# Side-chain requirements of a minibinder against a SET domain-containing protein

A surface that mixes aromatic rings with acidic loops poses two problems for a binder: the rings offer nonpolar area to bury, while the carboxylates beside them are costly to remove from water without a polar partner. The target here, a SET domain-containing protein, presents such a site to an 88-residue helical minibinder. All structures and binding outcomes are predictions, with no experimental support.

Target sequence: MSKKYNEENPLVYCGPSPIHGKGLFARKQIAKGTHIGSYEGPETQKDGMHVLWVYDENDENPVGRNGKNVLRFCNHSSRPNAEFDGFELYAIRRIRKDEEITFHYGEDWDDDE

Starting binder sequence: QTLLERAKSPENFSVMQRVRLLLEGYRKVAREKGPDSEETRKAARKQGKAIVKTFQNAGFTKEEILEIARLKKGEEVLELLKEALAEQ

In the starting model, binder helix 2 supplies most of the interface, running across target W53, Y105 and W109, while helix 4 meets the acidic residues around target W109. Each round changes the best binder so far, called the reference, and is judged against it.

## The surface around target Y105 and W109

In round 1, F13A+A69L likely disfavors complex formation. Binder F13, on helix 2, rests against target Y105 in the reference, whereas A69, on helix 4, only grazes target W109. The variant cannot be placed reliably on the target. Loss of aromatic packing is a plausible cause, although the bulkier leucine may also contribute. The starting design remains the reference.

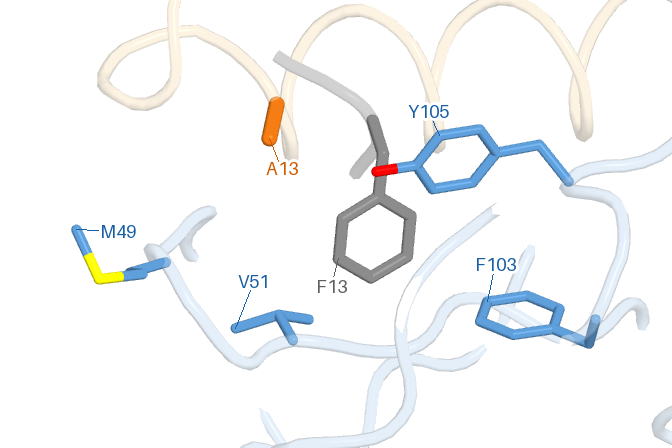
F13A is shown near target M49, V51, F103 and Y105, with the old side chain in gray, the new one in orange and target residues in blue. These views use one predicted model apiece and draw its polar contacts as dashes; a bond that most other predictions lack is treated as absent in the text.

The K72R form of round 2 is predicted to perform on a par with the reference. On binder helix 4, K72 lies against target D108 and forms salt bridges with D108 and D111. Arginine instead contacts target W109 and hydrogen bonds to its backbone, while binder R20 gains contact with target D108. The exchange appears roughly even, and lysine is retained.

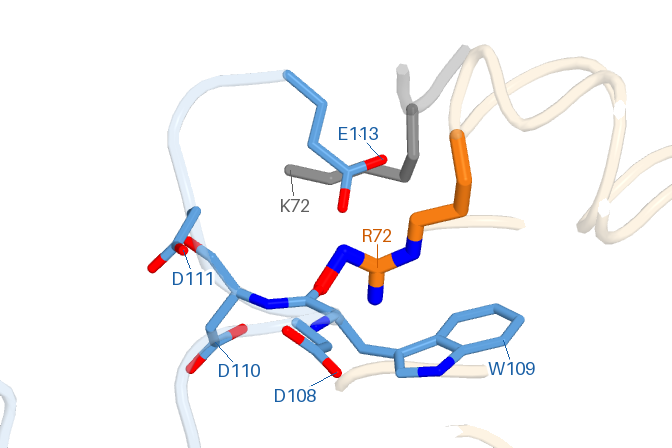
K72R is shown beside target D108, W109, D110 and D111.

## Helix 2 along the target's W53 strand and flanking loops

Round 3 assesses G25R, whose modelled binding is stronger than that of the reference. Binder G25 hardly reaches target Y55, but arginine lays its long side chain against the ring. This packing, perhaps helped by arginine's greater helix propensity, appears to outweigh losses elsewhere: binder S14 gives up hydrogen bonds to target W53 and the V51 backbone, and binder K72 stops packing against target D108. G25R is carried forward.

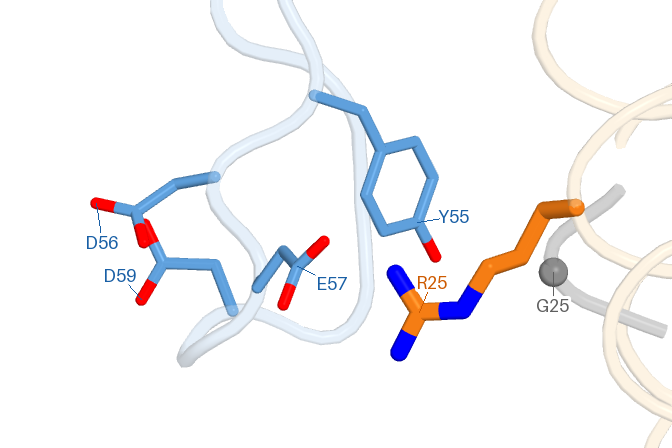
G25R is shown with target Y55, D56, E57 and D59.

In round 4, R18I+R20E makes for a much worse predicted binder. In the reference, binder R18 forms a salt bridge with target D47 and lies against W53 and P62, while binder R20 contacts target Y105. No dependable pose emerges for the variant. Removing two positive charges and adding a negative one probably suits this acidic site poorly, but the two effects cannot be separated.

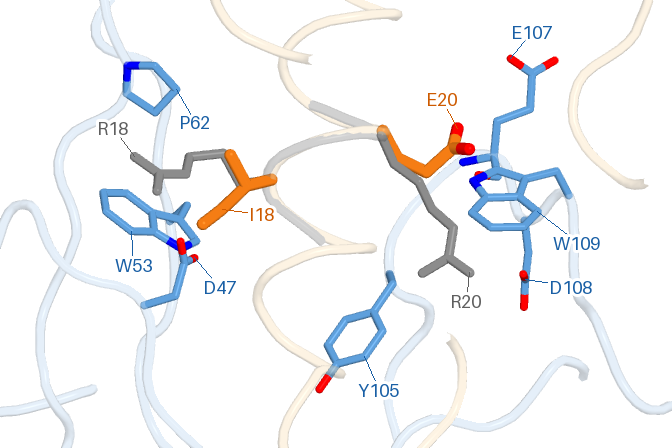
R18I+R20E is overlaid on the earlier design's pose, near target D47, W53, P62, Y105 and E107.

S14W+R18N, in round 5, likely disfavors complex formation to a large degree. Binder S14 sits against target V51, hydrogen bonds to D47 and the G48 backbone, and bonds through its own backbone to W53. The variant's binding geometry is uncertain. Tryptophan may be too large for this polar niche, and asparagine at binder position 18 cannot reproduce the salt bridge to target D47.

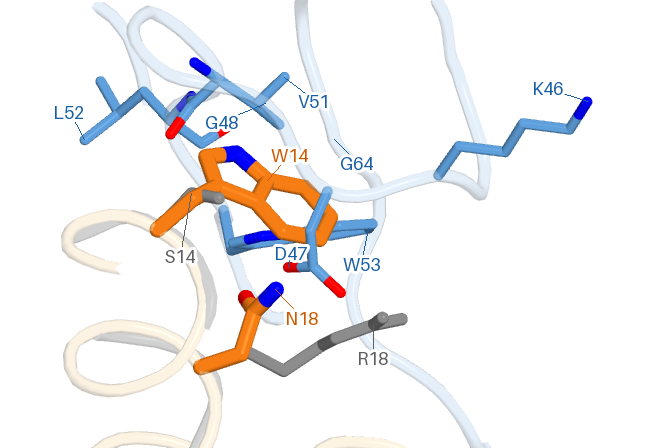
S14W+R18N is overlaid on the earlier design's pose, among target D47, G48, V51 and W53.

The L4Y+R18F form of round 6 is computed to perform far worse than the reference. Binder L4, on helix 1, has no persistent target contact, so suspicion falls on R18, although the pair does not isolate it. Phenylalanine could in principle pack against target W53 but offers no charge to D47, and the model finds no convincing arrangement for the complex.

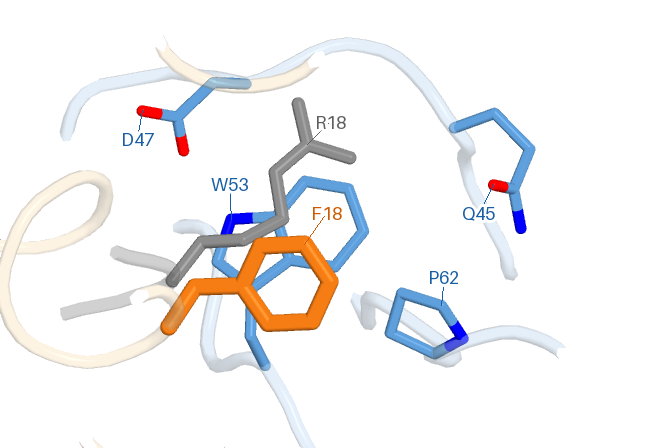
R18F is shown with target Q45, D47, W53 and P62.

Round 7 tests Q17D, and its predicted binding is far weaker than that of the reference. Binder Q17 lies against target W53 and hydrogen bonds to its backbone. This single change is enough to leave the binder without a reliable pose. Aspartate is shorter, lacks the amide hydrogen bond donor and brings negative charge to an acidic surface, any of which could explain the result. The reference still carries only G25R.

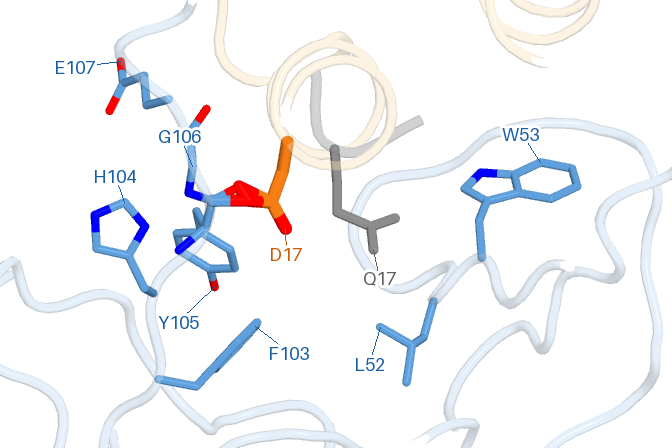
Q17D is shown near target L52, W53, F103 and Y105.

## The flanks at target D108 and Y55

In round 8, A7I+K73Y makes for a better binder in the model. Neither binder A7, on helix 1, nor K73, on helix 4, holds a steady target contact in the reference. The new Y73 packs against target D108 and hydrogen bonds to it, while I7 brushes target W109. Binder F13 gains contact with target W109 as binder I68 loses it, and binder K72 again packs against target D108. Tyrosine makes the more obvious new interaction, but neither change is tested alone. Both are kept.

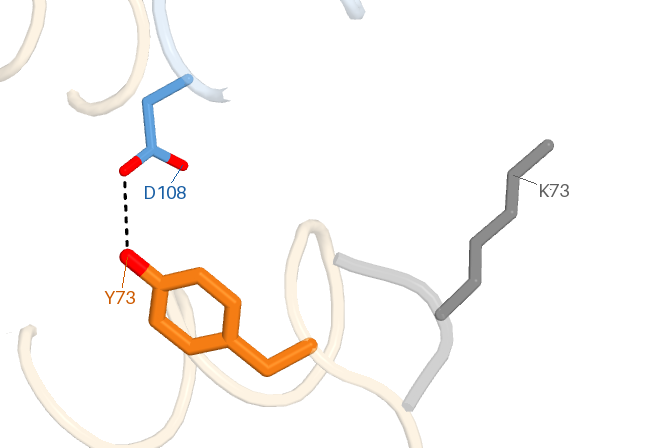
K73Y is shown beside target D108, with the old binder overlaid on the new pose.

L22Y+E83K, in round 9, likely favors complex formation by a wide margin. Binder L22, on helix 2, touches target P62, whereas the larger tyrosine spans both P62 and Y55. Along the same helix, R18 picks up contact with target P62, R20 a salt bridge with target E107, and R25 a hydrogen bond to the target D56 backbone, although L21 leaves target V54. Binder position 83, on helix 5, has no lasting contact before or after. The broader aromatic packing is the likelier explanation, though added positive charge could help at a distance. Both changes enter the reference.

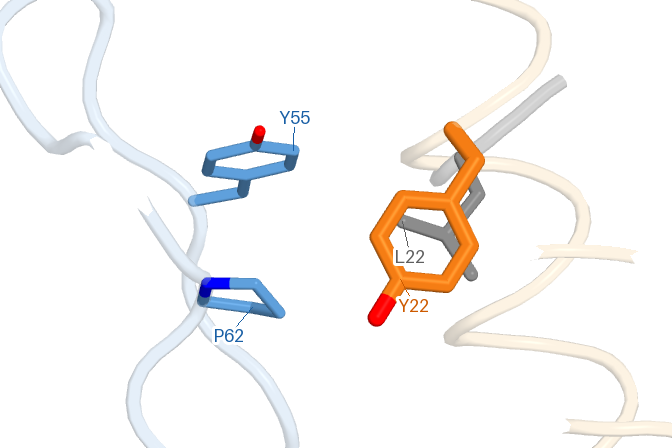
L22Y is shown with target Y55 and P62.

## The central helix and the target's D47 and E60 loops

The I7V+L21P form of round 10 is expected to perform far worse than the new reference. Binder I7 now contacts target D108, and binder L21 covers target W53 and Y55. The variant has no trustworthy placement. Proline lacks a backbone NH and probably distorts helix 2 where it crosses these rings, although a cost from the smaller valine cannot be excluded.

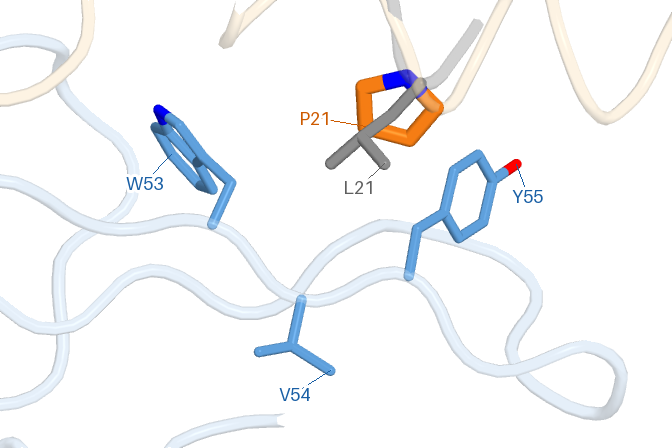
L21P is overlaid on the earlier design's pose, next to target W53, V54 and Y55.

Round 11 examines K46R+Y73M, whose computed binding is much weaker than that of the reference. Binder K46, on helix 3, forms a salt bridge with target E60 and a hydrogen bond to its backbone. Arginine keeps neither, despite having the same charge. Methionine at binder position 73 trades the hydrogen bond to target D108 for packing against W109, which loses its contacts with binder K8 and F13. New packing by binder V19, R20 and L21 apparently does not compensate for the losses on both flanks.

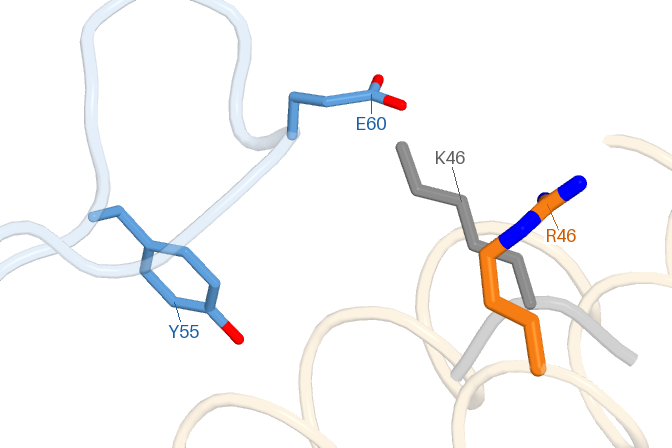
K46R is shown near target Y55 and E60.

In round 12, S14I+K28Y is predicted to make a far poorer binder. Isoleucine removes the hydroxyl of binder S14 and puts a branched side chain beside target D47 and G48. Further along helix 2, tyrosine replaces K28, which lies against target E57. The variant's pose is unresolved, so crowding at one site and lost charge complementarity at the other are both possible causes.

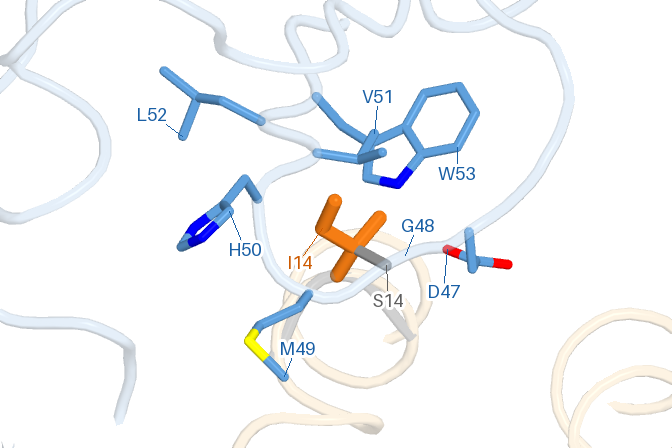
S14I is overlaid on the earlier design's pose, among target D47, G48, V51 and W53.

K46N, made alone in round 13, likely disfavors complex formation strongly. The short, neutral asparagine loses both the salt bridge and the backbone hydrogen bond to target E60. Binder L21 gains contact with target P62, but binder Y22 leaves target Y55, R25 loses its bond to the target D56 backbone, and K28 leaves target E57. This suggests that the lysine helps hold the whole acidic loop against the binder.

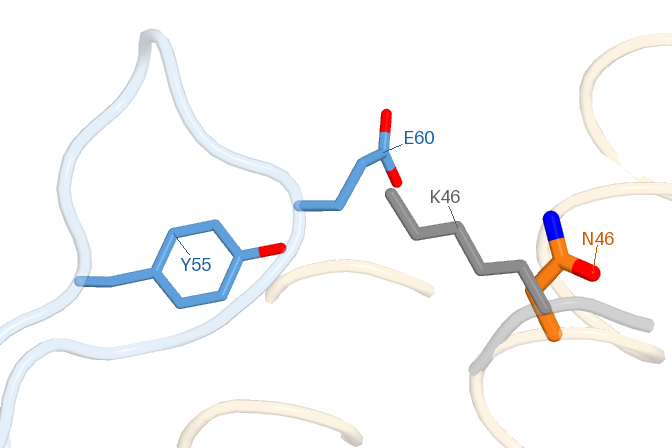
K46N is shown with target Y55 and E60.

The S14R+R18I form of round 14 performs far worse than the reference in the prediction. Binder S14 and R18 both engage target D47 and W53 in the reference, and no credible pose is found once they are replaced. Net charge is unchanged, which suggests that an arginine one helical turn away cannot substitute for the original arrangement of a small residue and a long cationic one.

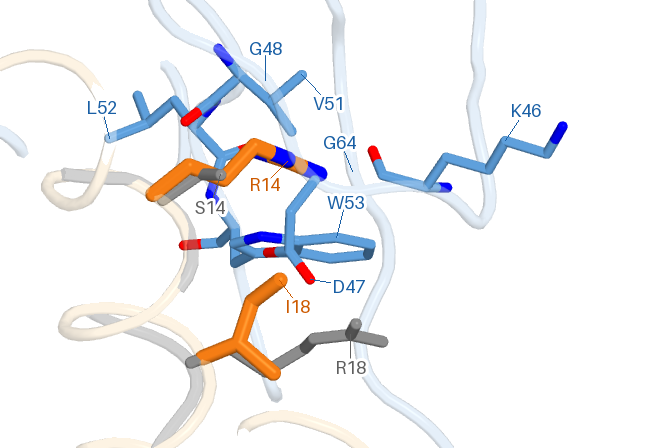
S14R+R18I is overlaid on the earlier design's pose, near target D47, G48, V51 and W53.

Round 15 assesses I7V+R18K, and its expected binding is far weaker than that of the reference. Binder V7 still contacts target D108, and K18 keeps the salt bridge to target D47 and the packing against W53, though not against P62. Binder S14 loses its contacts with target D47 and its packing against V51, forming hydrogen bonds to W53 and the V51 backbone instead, while binder L21 regains target V54. These modest rearrangements do not readily explain so large a drop, and either change could be responsible.

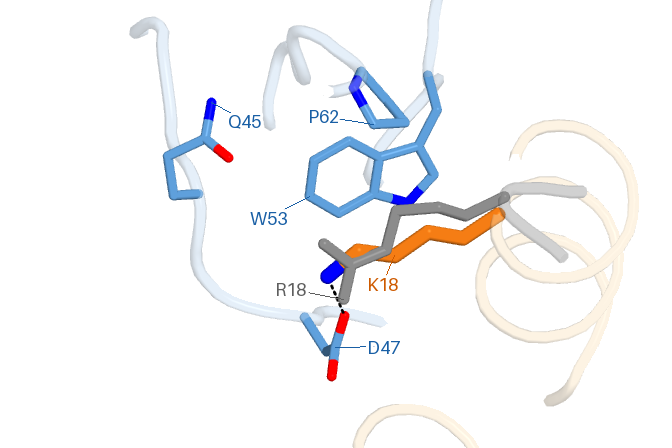
R18K is shown beside target Q45, D47, W53 and P62.

In round 16, S14P+Y22Q makes for a much worse binder by prediction. Proline removes the hydrogen bond donors of binder S14 beside target D47 and G48, and glutamine removes the ring that spans target Y55 and P62. The variant cannot be positioned with confidence, and either loss could account for that. The reference stands.

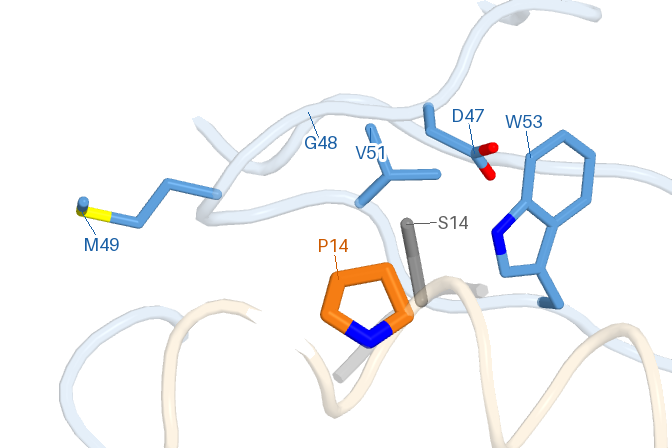
S14P is shown among target D47, G48, M49, V51 and W53.

## The interface as a whole

The best design overall is that of round 9, which carries A7I+L22Y+G25R+K73Y+E83K. Its interface is modelled with confidence, and its predicted binding is far better than that of the starting design.

Final binder sequence: QTLLERIKSPENFSVMQRVRLYLERYRKVAREKGPDSEETRKAARKQGKAIVKTFQNAGFTKEEILEIARLKYGEEVLELLKKALAEQ

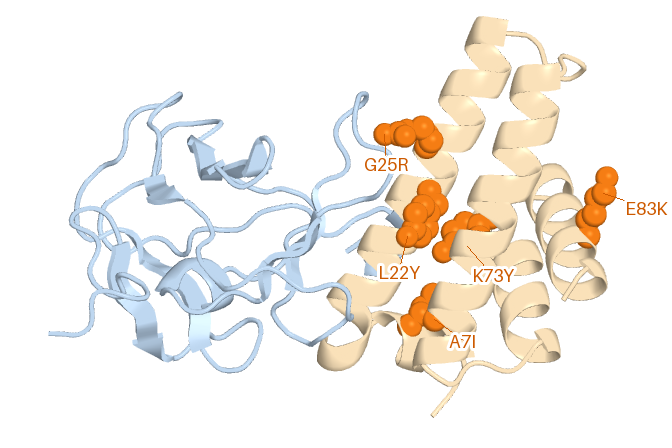
The final complex is shown with the target in pale blue, the binder in pale orange and the side chains that differ from the start as orange spheres.

The predictions favor a binder whose helix 2 carries a specific polar pattern against target D47 and W53: a small hydrogen bonding serine at position 14, glutamine at 17 and arginine at 18. Of these, only Q17 is tested alone, but every pair that alters S14 or R18 fares much worse. Around them, the favored binder covers the target's rings with large side chains, placing F13 against target Y105 and W109, L21 against W53 and Y55, and Y22 against Y55 and P62.

At the acidic margins, the predictions favor well-placed cations and hydrogen bond donors. Binder R25 lies on target Y55 and bonds to the adjoining loop backbone, a lysine at binder position 46 holds target E60, binder R20 pairs with target E107 and D108, and binder Y73 bonds to D108. The models argue against acidic residues at binder positions 17 and 20, bulk at 14, proline in helix 2 and a short neutral residue at 46, although much of this evidence comes from paired changes. Keeping the charge is no guarantee either: exchanging lysine and arginine is about neutral at position 72 but accompanies large predicted losses at 18 and 46.